The target was an ANTAR domain-containing protein from Streptosporangiaceae.

Target sequence: MLSKPENAEFIASARGQLASGVALDDILLAMKETGFTPIDCIRAIIDLTGRPLAEAQATLIHSPAWAHLDT

Starting nanobody, numbered sequentially along the chain: QVQLQESGGGLVAAGGSLRLSCAASGNTSNIKVMGWYRQAPGKERELVASIYRVGITNYADSVKGRFTISRDNAKNTVYLAMASLKPEDTAVYYCAATSRAGRGKMPYRVSDMEYWGQGTQVTVSS

This is the structural model for those sequences.
Amino acid sequence: MLSKPENAEFIASARGQLASGVALDDILLAMKETGFTPIDCIRAIIDLTGRPLAEAQATLIHSPAWAHLDT
Amino acid sequence: QVQLQESGGGLVAAGGSLRLSCAASGNTSNIKVMGWYRQAPGKERELVASIYRVGITNYADSVKGRFTISRDNAKNTVYLAMASLKPEDTAVYYCAATSRAGRGKMPYRVSDMEYWGQGTQVTVSS
Repeated sequence: MLSKPENAEFIASARGQLASGVALDDILLAMKETGFTPIDCIRAIIDLTGRPLAEAQATLIHSPAWAHLDT
Repeated sequence: QVQLQESGGGLVAAGGSLRLSCAASGNTSNIKVMGWYRQAPGKERELVASIYRVGITNYADSVKGRFTISRDNAKNTVYLAMASLKPEDTAVYYCAATSRAGRGKMPYRVSDMEYWGQGTQVTVSS
């Protein structure tokens, strides 16, 4: 499932919040609470941070919100 | 339970501005999203703007660039600054809040919201 258009607005707003000092882990929690899939979260991490795929996957599973996916 | 109290509605000339407020009280610690919805006569209630507790915002296309949602976490209050108002913005505006996780839908639908205010009338005259 590819990103939905409404996710793009969320990510654009999240980029502004990161720039103003909101921690990435807080953004990842908001994504989980909003119902993002893990795949869409990984794509968002790549978009927001510029990290390559492997690092984005690691970022997700090491975050408090998503650590339960570490399988 | 959560109680929501809107204020700030009224009559304003086209091109004018209004600021709505919504104060939340009660058991608010689990509220994830608050927002403003509106309903014109004969139409479905629709999202205007929503804000997450981390400050992430979402707007209906029809209000982008004219309306700004914000929050004051210390007061558990959400605001809607409305500028460049048009007659088609005329509606009852409702504050809503939810502790529920989204179901992969963004922005949050009317059916995802748990708590609603009584509504405040905004009328924009030409």

All structures here were computed rather than measured, so every effect on binding is a prediction.

When A101→Y was introduced into the binder's CDR3, binding was predicted to weaken. Neither the starting design nor this variant had a dependable pose on the target, so no contact could explain the effect of the larger side chain.

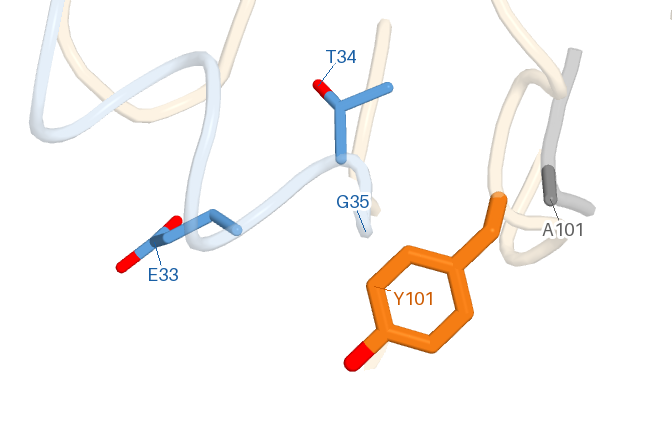
A101→Y with target E33, T34 and G35, the old binder overlaid on the new pose; in close-ups the old side chain is gray, the new one orange and target residues blue. Here and below, any dashes link polar atoms that lie close in one sampled model; a bond that most other predictions lack is treated as absent in the text.

For the variant combining R53→N in CDR2 with G102→L in CDR3, predicted binding deteriorated. The pair removed a positive charge and restricted a flexible backbone position, but the pose stayed uncertain and their effects could not be separated.

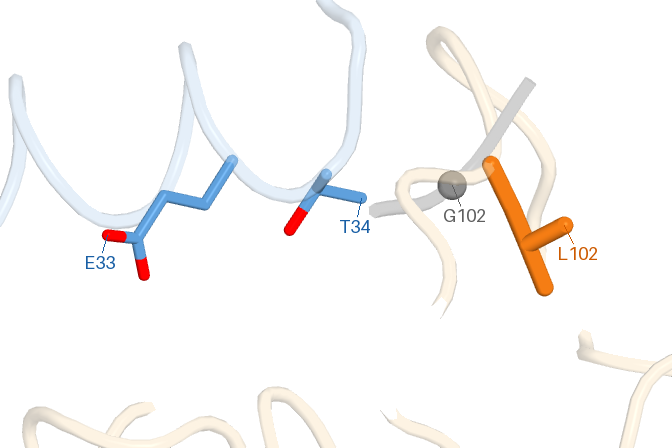
G102→L with target E33 and T34.

It seemed that Y108→A, placed in CDR3 of the running best, was unfavorable to modeled binding. The aromatic ring and its hydroxyl were gone, though no reliable placement showed whether either had met the target.

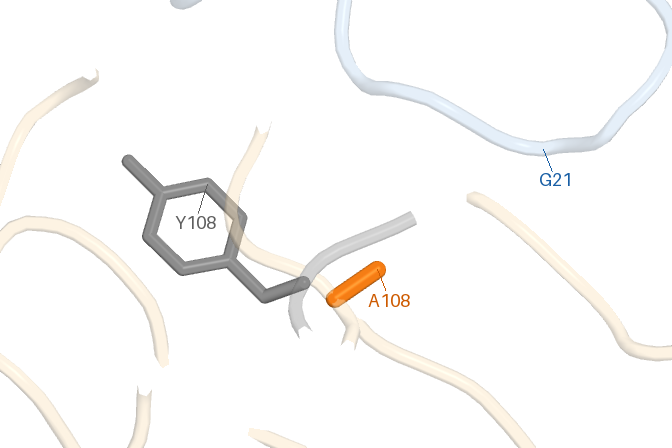
Y108→A with target G21, the old binder overlaid on the new pose.

The entry for V54→H in CDR2 was a predicted regression from the running best. A small hydrophobic side chain became a larger, polar ring, and the binding geometry remained unresolved.

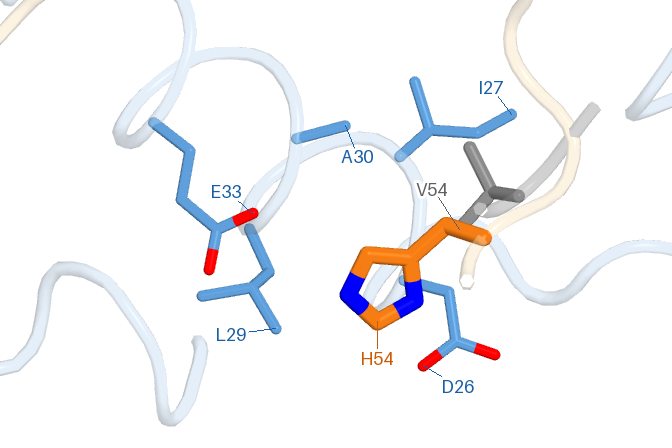
V54→H with target D26, I27, L29, A30 and E33.

With T57→I in CDR2 and P107→D in CDR3, binding was expected to weaken. One replacement removed a hydroxyl and the other traded a rigid proline for a negative charge. Without a trustworthy complex, neither could be singled out.

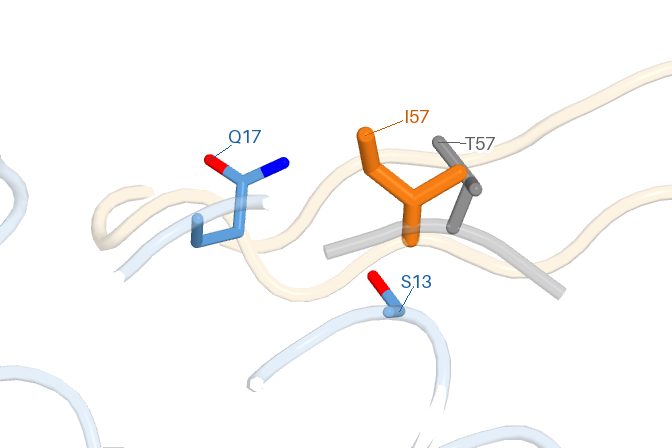
T57→I with target S13 and Q17.

For the variant carrying Y52→I in CDR2 and G104→S in CDR3, computed binding declined. It gave up an aromatic ring and some loop flexibility, again with no settled pose to interpret.

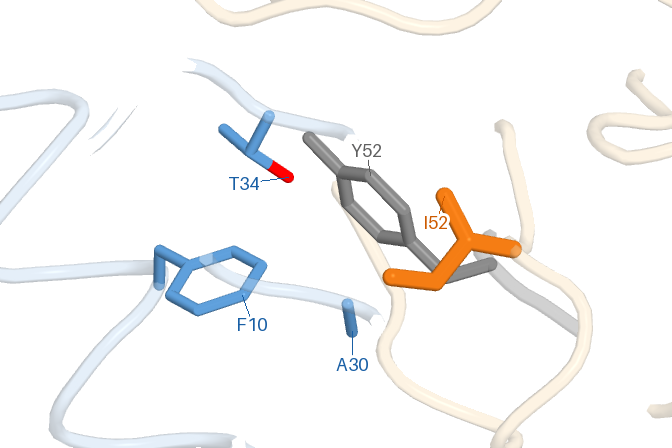
Y52→I with target F10, A30 and T34.

Y108→L in CDR3 appeared unfavorable to predicted binding. Leucine kept more hydrophobic bulk than alanine had, yet neither matched tyrosine. The uncertain structures did not reveal why.

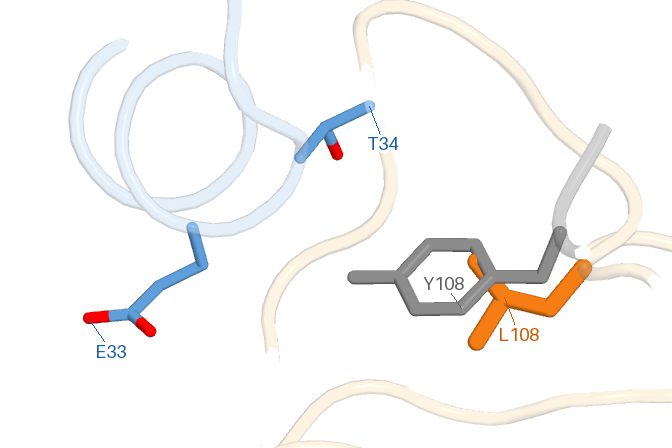
Y108→L with target E33 and T34.

G55→L in CDR2 registered as a computed step back from the running best. Glycine permits backbone turns that leucine adopts poorly, which might have mattered, but there were no dependable contacts to consult.

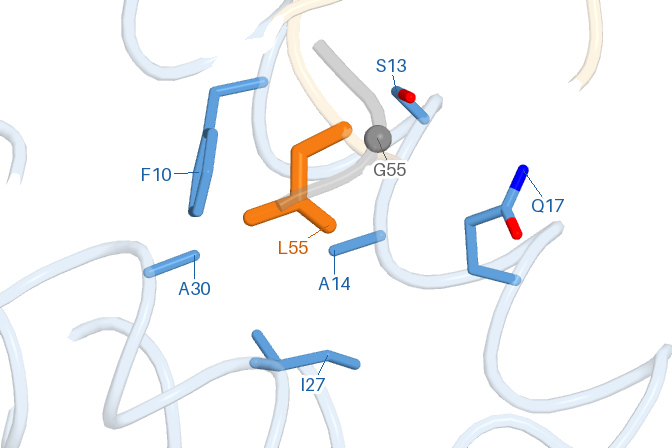
G55→L with target F10, S13, A14, Q17, I27 and A30, the old binder overlaid on the new pose.

When G55→S and Y59→R were introduced together into CDR2, binding was predicted to weaken. The binder still lacked a clear placement, and the added arginine made it impossible to tell whether a small side chain was tolerable at position 55.

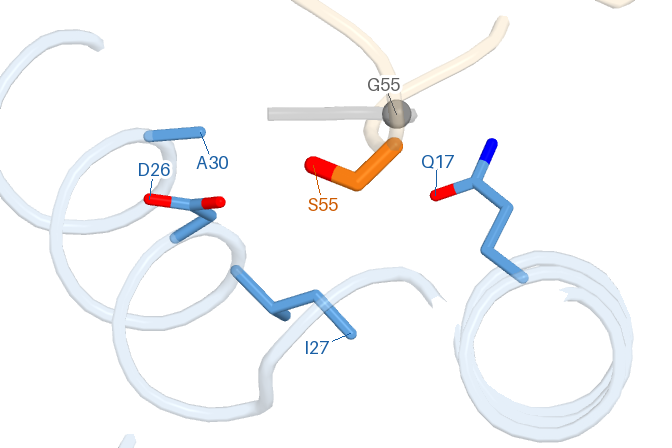
G55→S with target Q17, D26, I27 and A30.

For the M106→F variant, in CDR3, predicted binding improved. The methionine design had never settled on the target, whereas this one took a defined pose, with binder F106 resting against target F10. A rigid aromatic ring plausibly suited that hydrophobic helix residue better than a flexible methionine did. This variant became the running best.

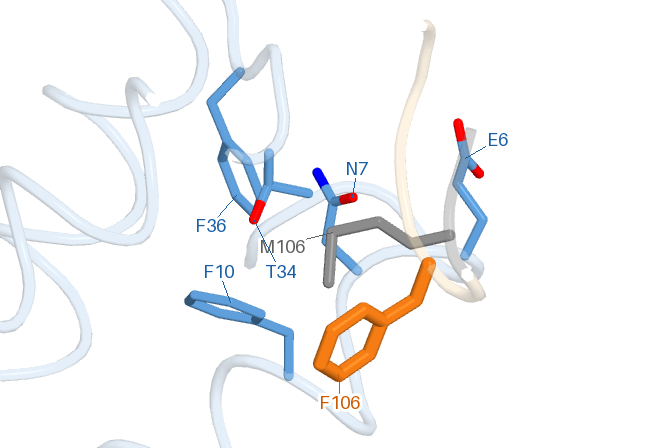
M106→F with target E6, N7, F10, T34 and F36.

It seemed that A101→Y, now placed alongside F106, was strongly unfavorable to modeled binding. Binder A101 had only grazed target E33, and with tyrosine the pose became unreliable. So slight a contact did not explain so large a loss.

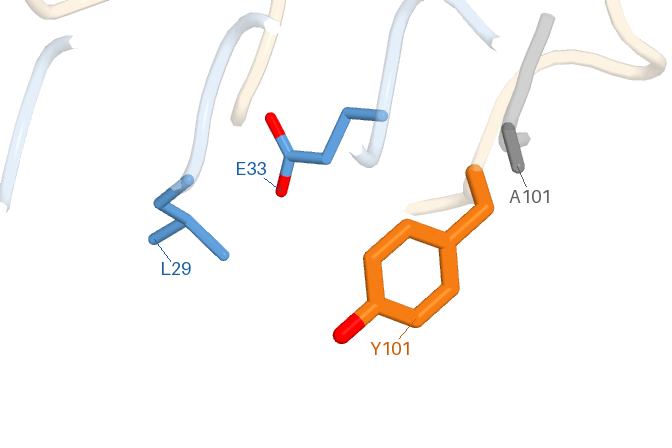
A101→Y with target L29 and E33.

The entry for K105→I in CDR3 was a large predicted regression. Binder K105 had made marginal contact with target T34, and the isoleucine variant could not be placed with confidence. Its branching close to the backbone may have disturbed the loop next to F106, although the contacts did not establish this.

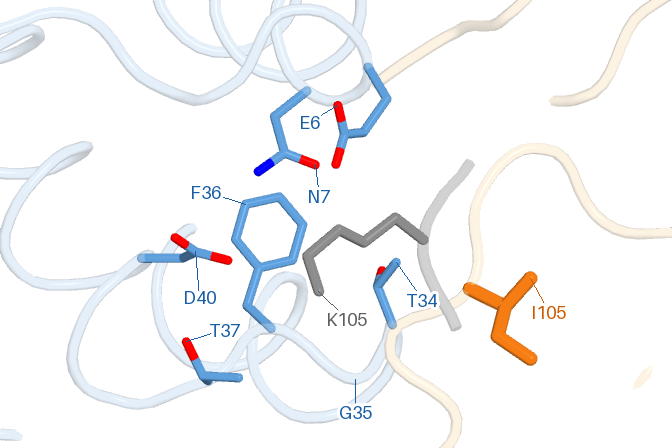
K105→I with target E6, N7, T34, G35, F36, T37 and D40, the variant overlaid on the earlier design's pose.

With T57→K in CDR2 and G102→Q in CDR3, binding was expected to weaken sharply. Binder T57 had hydrogen-bonded through its backbone to target S13, and binder G102 had formed a backbone-to-backbone bond with target E33. The variant lost the defined pose. Such bonds depend on loop shape, which either longer side chain could have altered.

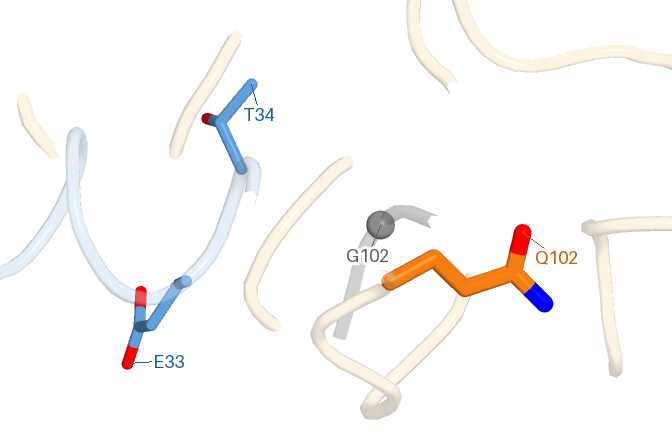
G102→Q with target E33 and T34.

For the variant pairing Y52→H and N58→S in CDR2, predicted binding improved greatly. Binder Y52 had packed against target F10 and A30 and hydrogen-bonded to target T34. The smaller histidine kept the A30 contact and bonded to target E33 instead. At binder position 58, asparagine had simply lain against target E9, while serine made a hydrogen bond to it. Elsewhere, binder V54 gained packing on target A30 and binder R103 a backbone-to-backbone bond with target T34, while binder K32 lost its salt bridge to target E33.

Compact hydrogen-bond donors plausibly suited the two glutamates and let the loops seat better, but neither replacement was tested alone. Both were carried into the running best.

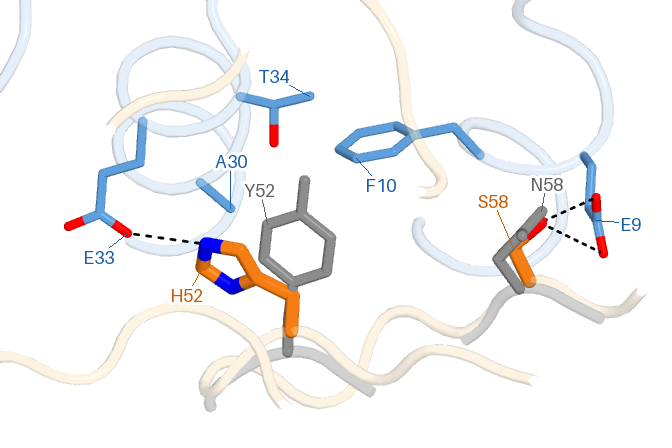
Y52→H and N58→S with target E9, F10, A30, E33 and T34.

I56→L in CDR2 appeared strongly unfavorable to computed binding. Both isomers packed against target F10, S13 and A14, so the contacts did not account for the difference. Isoleucine's branching may have fitted this helix face more closely or held the loop in a better shape.

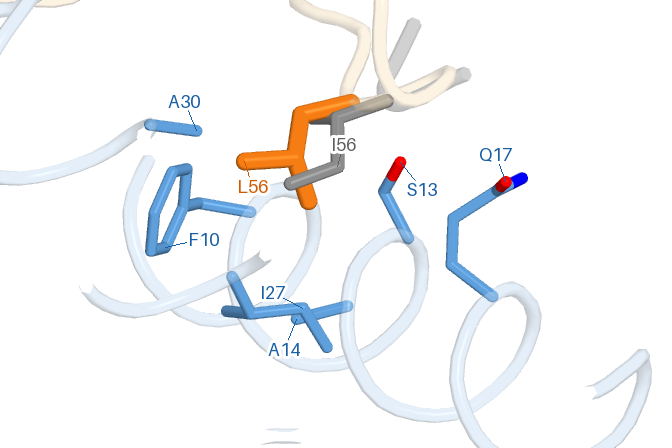
I56→L with target F10, S13, A14, Q17, I27 and A30.

A101→Y with K105→Y, both in CDR3, registered as a predicted improvement on the running best. Where binder A101 had just brushed target E33, tyrosine packed against target K32 and E33, whose long side chains offer carbon surface to a ring. Binder Y105, like the lysine before it, scarcely reached target T34. Binder S58 gained packing on target E9, and binder Y108 lost a hydrogen bond to the backbone of target E33.

A101→Y alone had twice been a predicted loss. Its new packing might therefore have depended on Y105 or on the intervening CDR2 replacements, and Y105 could also have supplied the benefit itself. Both tyrosines were kept.

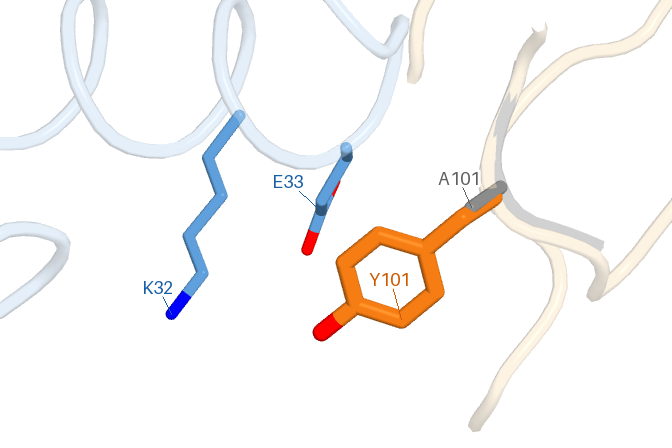
A101→Y with target K32 and E33.

When G55→K in CDR2 and G102→I in CDR3 were introduced, binding was predicted to weaken greatly. Binder position 55 kept its backbone bond to target Q17. Binder I102 kept the backbone bond to target E33, added one to target G35, and packed against target E33 and T34. Binder F106 also gained contact with target E9, and binder Y108 a hydrogen bond to target T34.

However, binder V54 lost its packing on target A30, while binder S58 lost its packing and framework K64 its salt bridge, both with target E9. The gains around CDR3 seemed to come at the expense of the CDR2 side, though which replacement was responsible remained unknown.

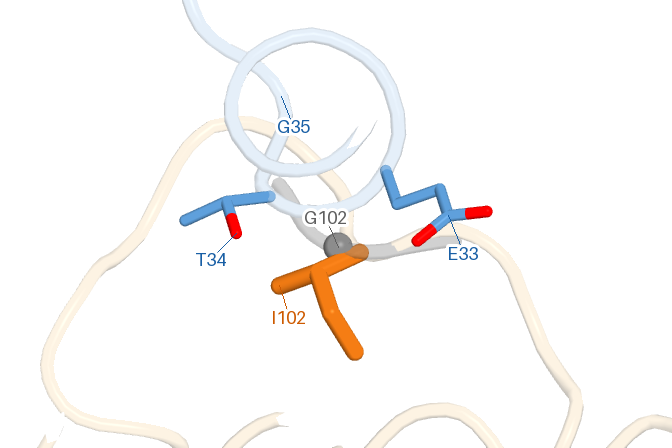
G102→I with target E33, T34 and G35.

The best design overall carried Y52→H, N58→S, A101→Y, K105→Y and M106→F. It had a confidently modeled interface and was predicted to bind far better than the start.

Final sequence: QVQLQESGGGLVAAGGSLRLSCAASGNTSNIKVMGWYRQAPGKERELVASIHRVGITSYADSVKGRFTISRDNAKNTVYLAMASLKPEDTAVYYCAATSRYGRGYFPYRVSDMEYWGQGTQVTVSS

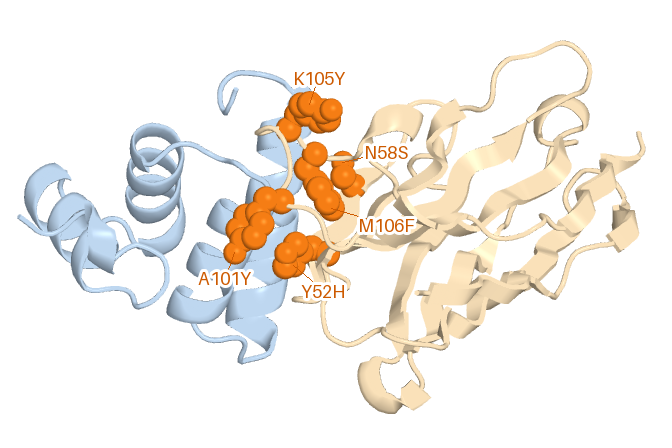
The final complex, with the target pale blue, the binder pale orange and side chains that differ from the start as orange spheres.

The predictions favored hydrophobic cover for the helical surface around target F10. Binder F106, against target F10 and T34, was the only replacement shown to help on its own. Binder I56 covered target F10, S13 and A14, where even leucine was a poor substitute, and binder V54 lay against target D26 and A30.

They also favored hydrogen-bond donors and positive charges at target E9 and E33. In the final model, binder S58, the backbone of Y59 and the charge of K64 engaged target E9. Binder H52 hydrogen-bonded to target E33 and R53 formed a salt bridge with it, while binder K32 and Y101 packed against it. H52 with S58, and Y101 with Y105, were supported only as pairs.

Backbone bonds completed the interface, joining binder G55 and T57 to target Q17 and S13, and binder G102, R103 and G104 to target E33 and T34. The predictions favored keeping those glycines, since every variant replacing one fared worse, although only G55→L was tested alone. They argued against isoleucine at binder position 105, alanine or leucine at 108 in the starting design, Y101 as a lone addition, and extra CDR3 contacts gained at the cost of the hold on target E9 and A30.